A phenylalanine on a loop of the target, a thioredoxin family protein from Halothiobacillus sp., sat among the aromatic side chains of a nanobody. All structures and binding effects described here were inferred by computation, not observed.

Target sequence: MGNGFYPDEWANVELKHLMQGSTLKQQTMDELKAAHPALFVLFGGIHCGVCQVIKPKLETLLSKNFPDIAFVYFDCEQHPDICGQSRVFSLPTIRFFLEGQLSLEKSRVFSLKELAQDIDRLYRLWHQ

Starting nanobody: EVQLVESGGGLVQAGGSLRLSCVASGITKRLALMAWYRQPPGNERDWVATIGTRKISYADSVKGRFTVSRDNAKNTLYLQMNSLEPEDTATYYCWDYSRQIWGQGTLVTVSS

Here is the predicted structure of the unmutated complex.
Amino acid sequence: MGNGFYPDEWANVELKHLMQGSTLKQQTMDELKAAHPALFVLFGGIHCGVCQVIKPKLETLLSKNFPDIAFVYFDCEQHPDICGQSRVFSLPTIRFFLEGQLSLEKSRVFSLKELAQDIDRLYRLWHQ
Amino acid sequence: EVQLVESGGGLVQAGGSLRLSCVASGITKRLALMAWYRQPPGNERDWVATIGTRKISYADSVKGRFTVSRDNAKNTLYLQMNSLEPEDTATYYCWDYSRQIWGQGTLVTVSS
């Protein structure tokens, strides 16, 4: 199945390795935070229209402007354990972690322009 | 107006069973992605189980003891709770991911 066969894992993170070799586990978020000093997570779902609109825009924004930030997308239908354990109650939800600490969270409706500005400010402070 | 109403909570002795129901009213299409959460006294809501169109998942603490199911004809979500333990004491809530609404909760108390 080769037409861009890897489903464009929005992330430049090796989540595929975890998913292909095993069922996602309780520790997946802890592992991602430990492996990636700058981690941006999008929680969404196939039945969330807003999520489907912002997902490709976030991928483009992050890959172009912040290539060192790992981007991970969790579909809450495909990964109900991750979303449940993360207490994700609104879709979409984004969480941005620096050194394993939550630095930014936004839910439901947010401006991508303001989000990019917030990420840029936090990212620059982190690199000081 | 969409509402979720939980019922079936009560007092039960350890080792006992209860079946909770969550009835959705005002729904014009079937339930898709639904979850059970519980809030122990003085604590945050913790995830219990999620049921989607293709996948069901459970928290480790309830696997093998709890079973979630649904009846789409009645727009009802169920949680069958067996082998109850005192730490299962909580207010149980159903959650609809698509509509992002909670039920009002039903209290389950498990006595030793």
């Amino acid at each position: 199945m080769g037409n861009g066969f890897y489903p464009d894992e929005w992330a430049n993170v090796e989540l595929k390795h975890l998913m292909q070799g095993s069922t996602l586990k309780q520790q997946t978020m802890d592992e991602l935070k430990a492996a990636h000093p700058a981690l941006f997570v999008l929680f969404g779902g196939i039945h969330c229209g807003v999520c489907q609109v912002i997902k490709p825009k976030l991928e483009t924004l992050l890959s172009k402007n912040f290539p060192d930030i790992a981007f991970v997308y969790f579909d809450c239908e495909q990964h109900p354990d991750i979303c449940g354990q993360s207490r994700v109650f609104s879709l979409p939800t984004i969480r941005f972690f620096l050194e394993g600490q939550l630095s930014l969270e936004k839910s439901r409706v947010f401006s991508l322009k303001e989000l990019a500005q917030d990420i840029d400010r936090l990212y620059r402070l982190w690199h000081q | 107006e969409v509402q979720l109403v939980e019922s079936g909570g009560g007092l039960v002795q350890a080792g006992g069973s209860l079946r909770l129901s969550c009835v959705a009213s005002g729904i014009t299409k079937r339930l898709a992605l639904m979850a059970w959460y519980r809030q122990p006294p003085g604590n945050e809501r913790d995830w219990v189980a999620t049921i989607g169109t293709r996948k069901i998942s459970y928290a480790d603490s309830v696997k093998g003891r709890f079973t979630v199911s649904r009846d789409n004809a009645k727009n009802t979500l169920y949680l069958q709770m067996n082998s109850l333990e005192p730490e299962d004491t909580a207010t149980y809530y159903c959650w609809d991911y698509s509509r992002q609404i909670w039920g009002q909760g039903t209290l389950v108390t498990v006595s030793s």

Numbering is sequential along each chain, not by an antibody scheme. That phenylalanine, target Phe89, lay against binder Tyr37, Trp95 and Trp102. Target Arg87 formed salt bridges with binder Glu44 and Asp46, while binder Trp47 covered the target's helical Pro80, Asp81, Gly84 and Gln85. Each design mutated the best binder so far, called the parent sequence.

The first design put glutamate in place of Thr53, a CDR2 residue that grazed target Glu77, and tyrosine in place of Trp95, which met target Phe89 from CDR3. The pair was computed to be roughly neutral and was not kept. Tyr95 packed against Phe89 and hydrogen-bonded to its backbone. Glu53 made a backbone hydrogen bond to Glu77 but brought like charges together, so gains and costs may have cancelled.

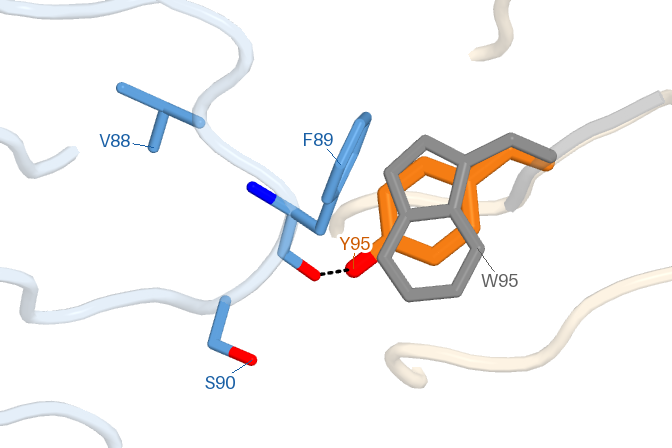
Tyrosine (orange) in place of Trp95 (gray), with target Val88, Phe89 and Ser90 in blue. Dashes in these pictures mark polar contacts in a single prediction; some don't hold up in repeat predictions, and the text doesn't count them.

Next came tyrosine in place of Lys55 in CDR2 and tryptophan in place of Gln100 in CDR3. The lysine had touched target Pro80 and hydrogen-bonded to the backbone of target Gln78; the glutamine had bonded to target Ser90 and the Leu91 backbone. This was computed to be strongly unfavorable. No reliable pose emerged, so lost hydrogen bonds and added bulk were only possible causes.

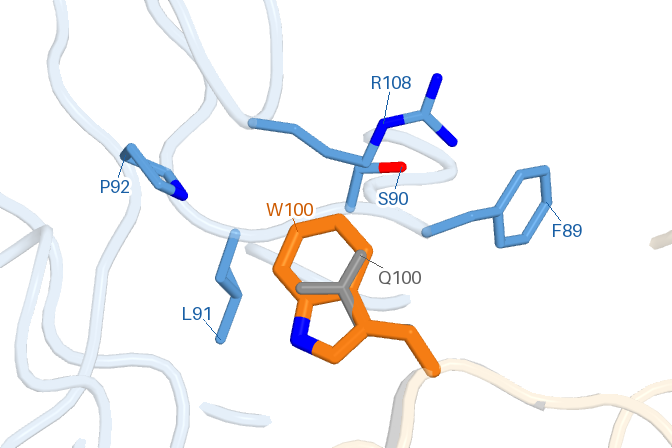
Tryptophan in place of Gln100, overlaid on the parent's pose near target Ser90, Leu91 and Arg108.

Phenylalanine in place of Leu33 altered the CDR1 residue resting on target Cys76 and Glu77. The mutation was computed to be favorable and entered the parent sequence. Its partners stayed the same, suggesting that the larger, flat ring covered them better.

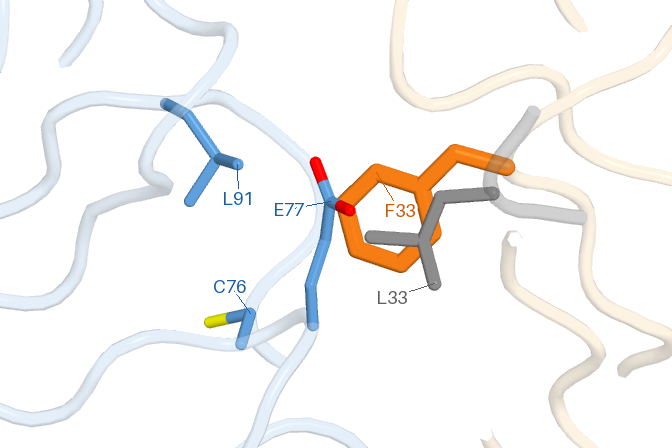
Phenylalanine in place of Leu33, beside target Cys76, Glu77 and Leu91.

Arginine in place of Lys55 kept a positive charge beside target Gln78 and Pro80. It was computed to be unfavorable. Arginine leaned on Gln78 but lost both the backbone hydrogen bond and the proline contact, so charge alone apparently could not substitute for fit.

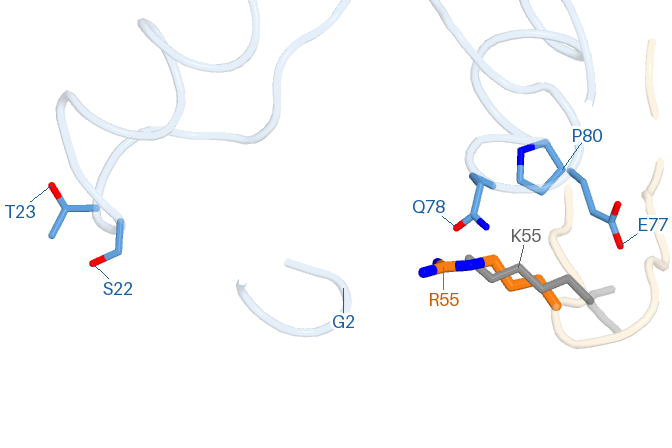
Arginine in place of Lys55, near target Glu77, Gln78 and Pro80.

With glutamate in place of Phe33, an acid replaced the ring on target Cys76 and Glu77. The effect was computed to be severely unfavorable, and the binder could not be placed with confidence. Losing nonpolar packing while adding negative charge near Glu77 was a plausible cause.

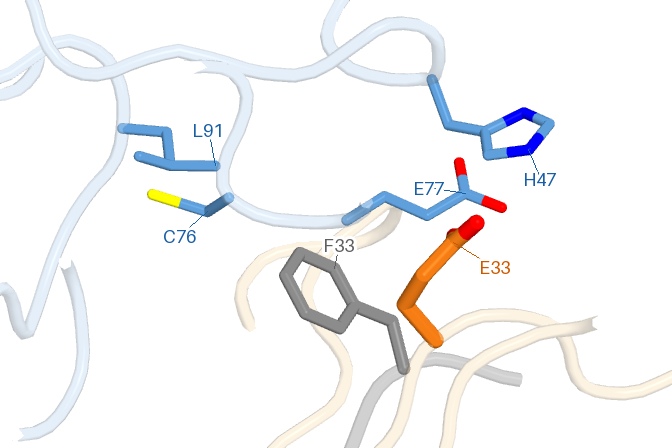
Glutamate in place of Phe33, with target His47, Cys76, Glu77 and Leu91.

Glutamine in place of Lys55 offered a neutral amide to target Gln78 and Pro80, the lysine's partners. This design was computed to be unfavorable. Glutamine only skimmed those residues and target Glu77, probably leaving nothing to compensate for the missing hydrogen bond.

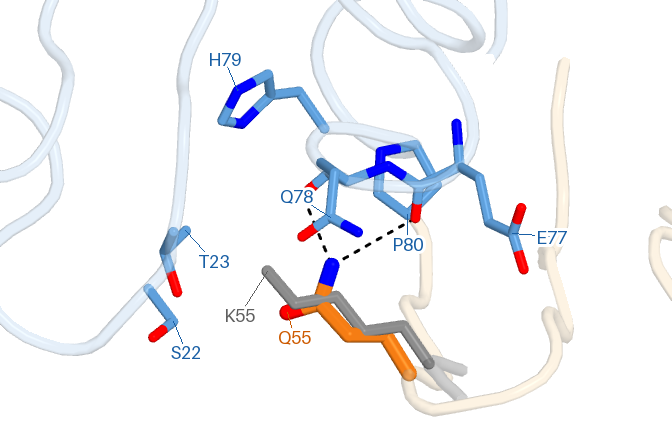
Glutamine in place of Lys55, near target Glu77, Gln78 and Pro80.

Another design combined tryptophan in place of Phe33, on target Cys76 and Glu77, with histidine in place of Ser57, a CDR2 residue against target Pro80. Together they were computed to be strongly unfavorable. The model gave no dependable pose. Both side chains had grown, and either might have crowded the interface.

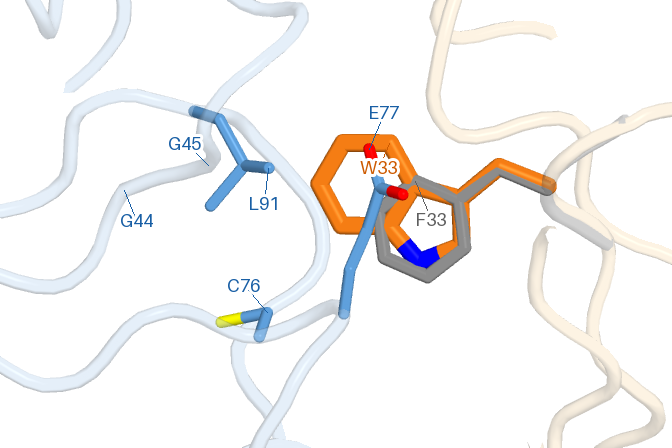
Tryptophan in place of Phe33, overlaid on the parent's pose beside target Cys76, Glu77 and Leu91.

Aspartate in place of Lys55 reversed the charge by target Gln78 and Pro80, while phenylalanine in place of Tyr97 removed a hydroxyl from the CDR3 ring on target Leu91. The result was computed to be very unfavorable, with the pose left uncertain. An acid near target Glu77 and Asp81 might have been repelled, but neither mutation was tested alone.

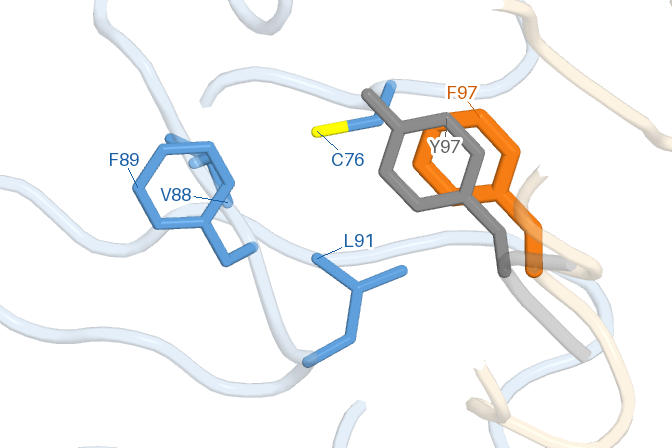
Phenylalanine in place of Tyr97, with target Val88, Phe89 and Leu91.

The same positions then received valine in place of Lys55, by target Gln78 and Pro80, and tryptophan in place of Tyr97, on target Leu91. This combination was computed to be unfavorable. Valine held only Pro80, and tryptophan reached target Val88 as well as Leu91. Binder Gln100 also packed against Leu91, but binder Arg45 lost its backbone hydrogen bond to target Arg87. The added packing may not have repaid the lost bonds.

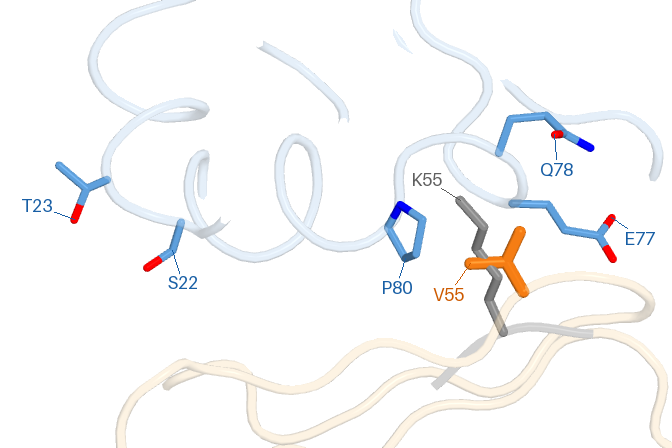
Valine in place of Lys55, near target Glu77, Gln78 and Pro80.

Tyrosine in place of Thr53, which hardly reached target Glu77, was paired with alanine in place of Ser57, on target Pro80. The design was computed to be favorable and became the parent sequence. Tyr53 lay against target His47 and Glu77, and Ala57 touched target Pro80 and Asp81. This broader packing seemingly outweighed the loss of two hydrogen bonds, from binder Arg45 to target Arg87 and from binder Lys55 to target Gln78.

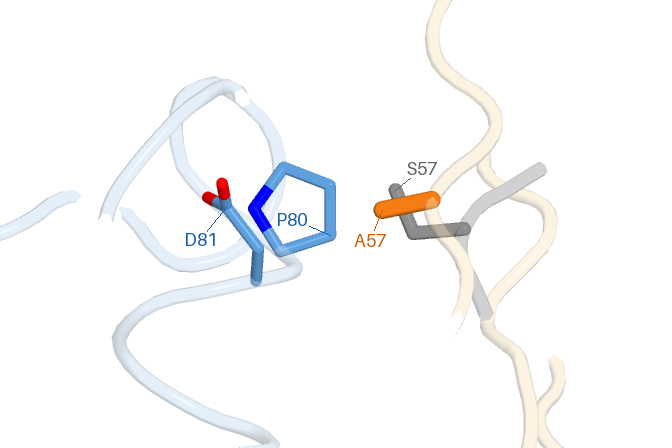
Alanine in place of Ser57, beside target Pro80 and Asp81.

Within CDR2, serine in place of Arg54, which had no lasting target contact, accompanied valine in place of Lys55, now touching only target Pro80. These mutations were computed to be favorable, and both were carried forward. Ser54 made no steady contact, and Val55 stayed on Pro80. Binder Arg45 regained its bond to target Arg87, while Ala57 left target Asp81. With the lysine's hydrogen bond already gone, a compact nonpolar group may have suited the proline, though the serine could also have contributed.

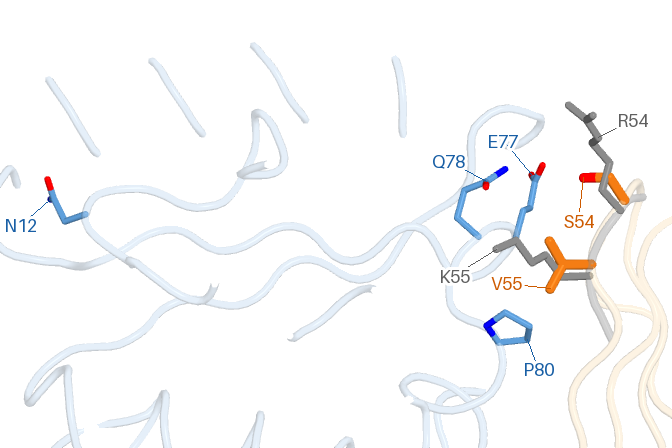
Valine in place of Lys55 and serine in place of Arg54, with target Glu77, Gln78 and Pro80.

Asparagine in place of Tyr53 and leucine in place of Tyr97 removed two rings, the former on target His47 and Glu77, the latter by now on target Phe89. The change was computed to be strongly unfavorable. Asn53 lost steady contact, Leu97 merely brushed target Cys76, and the binder shifted. New contacts formed along target Val88 to Ser90, but binder Phe33 left Cys76, and binder Arg45 and Trp95 lost hydrogen bonds. One or both rings probably helped set the pose.

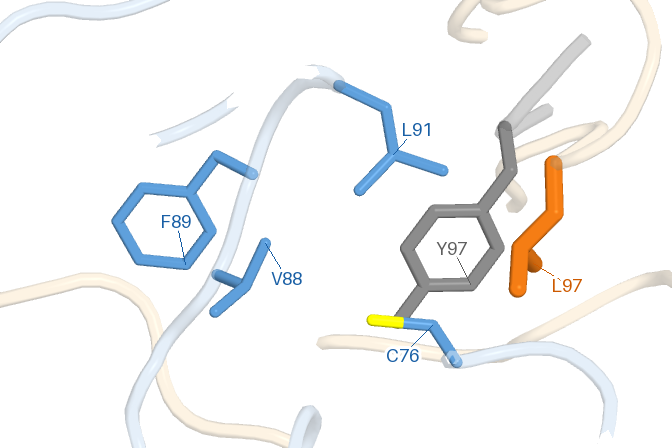
Leucine in place of Tyr97, near target Cys76, Val88, Phe89 and Leu91.

Two residues touching target Pro80 changed next, with glutamate in place of Val55 and valine in place of Ala57. This was computed to be highly unfavorable. Glu55 scarcely met target Gln78 and Pro80, although Val57 packed against Pro80 and target Asp81. Trading nonpolar contact for an acid beside an acidic surface was one likely cost, and crowding at position 57 remained possible.

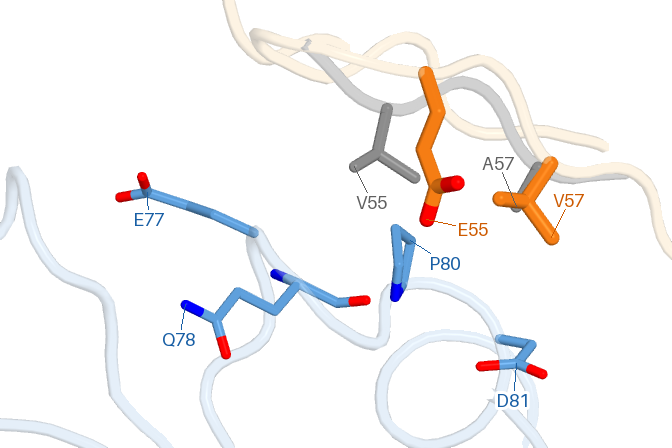
Glutamate in place of Val55 and valine in place of Ala57, by target Gln78, Pro80 and Asp81.

Leucine in place of Ala59, a CDR2 residue without a steady partner, came with arginine in place of Gln100, which engaged target Ser90, Leu91 and Arg108. The outcome was computed to be essentially unchanged, so the parent sequence stayed. Leu59 just reached target Gln85. Arg100 gave up Ser90 but kept the Leu91 backbone bond and the Arg108 packing, which perhaps sufficed.

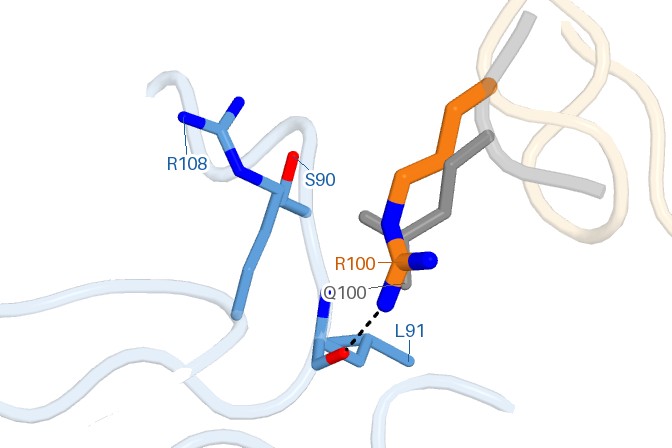
Arginine in place of Gln100, with target Ser90, Leu91 and Arg108.

Valine in place of Tyr53 shortened the side chain on target His47 and Glu77, and isoleucine in place of Trp95 removed a ring that both packed against target Phe89 and bonded to its backbone. The pair was computed to be strongly unfavorable. Both replacements made only glancing contact, and binder Gln100 lost its bond to target Ser90. New bonds from binder Tyr37 and Tyr97 to the backbone of target Val88 apparently could not make up for these losses.

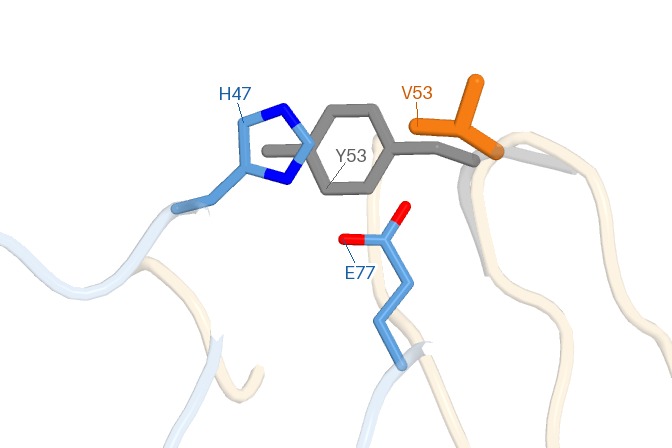
Valine in place of Tyr53, beside target His47 and Glu77.

A further design carried leucine in place of Tyr53, on target His47 and Glu77, and glutamine in place of Val55, on target Pro80. It was computed to be very unfavorable. Leu53 only grazed His47, although Gln55 packed against target Gln78 and Pro80. Binder Trp47 came off Pro80, and binder Arg45 and Gln100 lost bonds to target Arg87 and Ser90, suggesting a disturbance that spread beyond CDR2.

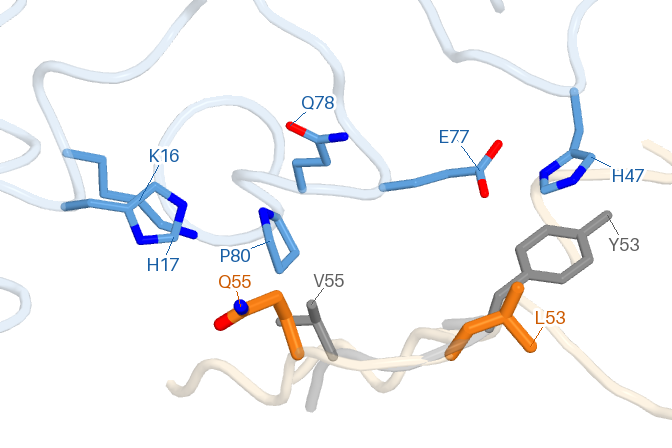
Glutamine in place of Val55 and leucine in place of Tyr53, with target His47, Glu77, Gln78 and Pro80.

Histidine in place of Phe33, on target Cys76 and Glu77, was combined with isoleucine in place of Trp95, on target Phe89. The design was computed to be unfavorable. Both kept their packing partners, and binder Tyr37 and Tyr97 bonded to the backbone of target Val88. However, the tryptophan's hydrogen bond disappeared, as did that from binder Gln100 to target Ser90. Those losses, or histidine's greater polarity, could have been responsible.

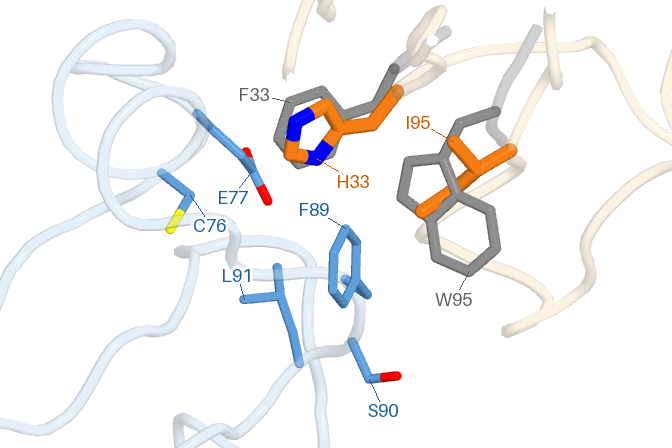
Histidine in place of Phe33 and isoleucine in place of Trp95, near target Cys76, Glu77 and Phe89.

Asparagine in place of Tyr53, the ring against target His47 and Glu77, was then tried alone. The mutation was computed to be unfavorable. Asn53 found no steady partner and other contacts held, which suggested that the tyrosine's own packing mattered.

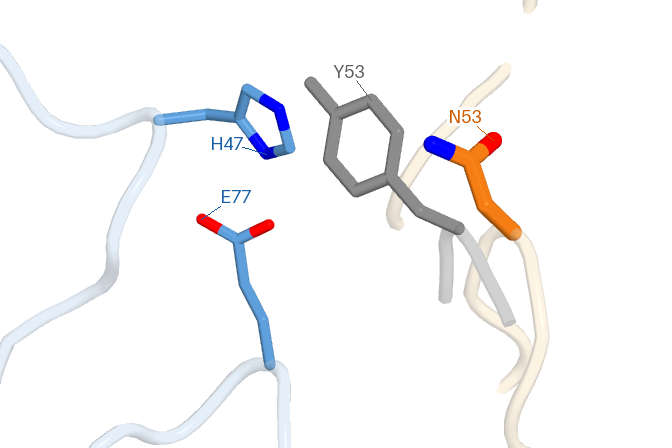
Asparagine in place of Tyr53, beside target His47 and Glu77.

The best design overall carried Phe33, Tyr53, Ser54, Val55 and Ala57, and was computed to be far more favorable than the start, with a confidently predicted interface.

Its sequence: EVQLVESGGGLVQAGGSLRLSCVASGITKRLAFMAWYRQPPGNERDWVATIGYSVIAYADSVKGRFTVSRDNAKNTLYLQMNSLEPEDTATYYCWDYSRQIWGQGTLVTVSS

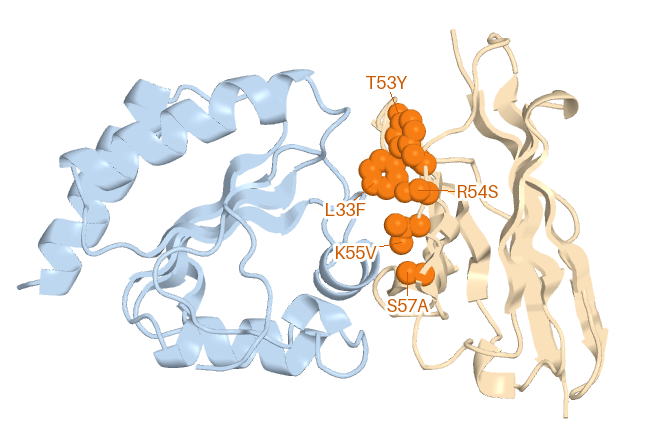
The whole final complex, with the target pale blue, the binder pale orange and the mutated side chains as orange spheres.

Against this target, the predictions favored an aromatic cluster of binder Tyr37, Trp95, Tyr97 and Trp102 around target Phe89. The best design also retained acidic Glu44 and Asp46 at target Arg87 and Trp47 across the target's helix, although framework residues were never varied. Binder position 100 bonded to the backbone of target Leu91 as either glutamine or arginine.

The clearest predicted preferences were phenylalanine at binder position 33, over target Cys76 and Glu77, and tyrosine at 53, over target His47 and Glu77. Compact nonpolar residues at binder positions 55 and 57 appeared to suit target Pro80, though that evidence came from paired mutations, and lysine was preferred at 55 while it still bonded to target Gln78. The predictions disfavored an acid at binder position 33 and a side chain too short to pack at 53. With less certainty about the individual mutations, they also weighed against acids at 55, added bulk at 57 and loss of the rings at 95 and 97.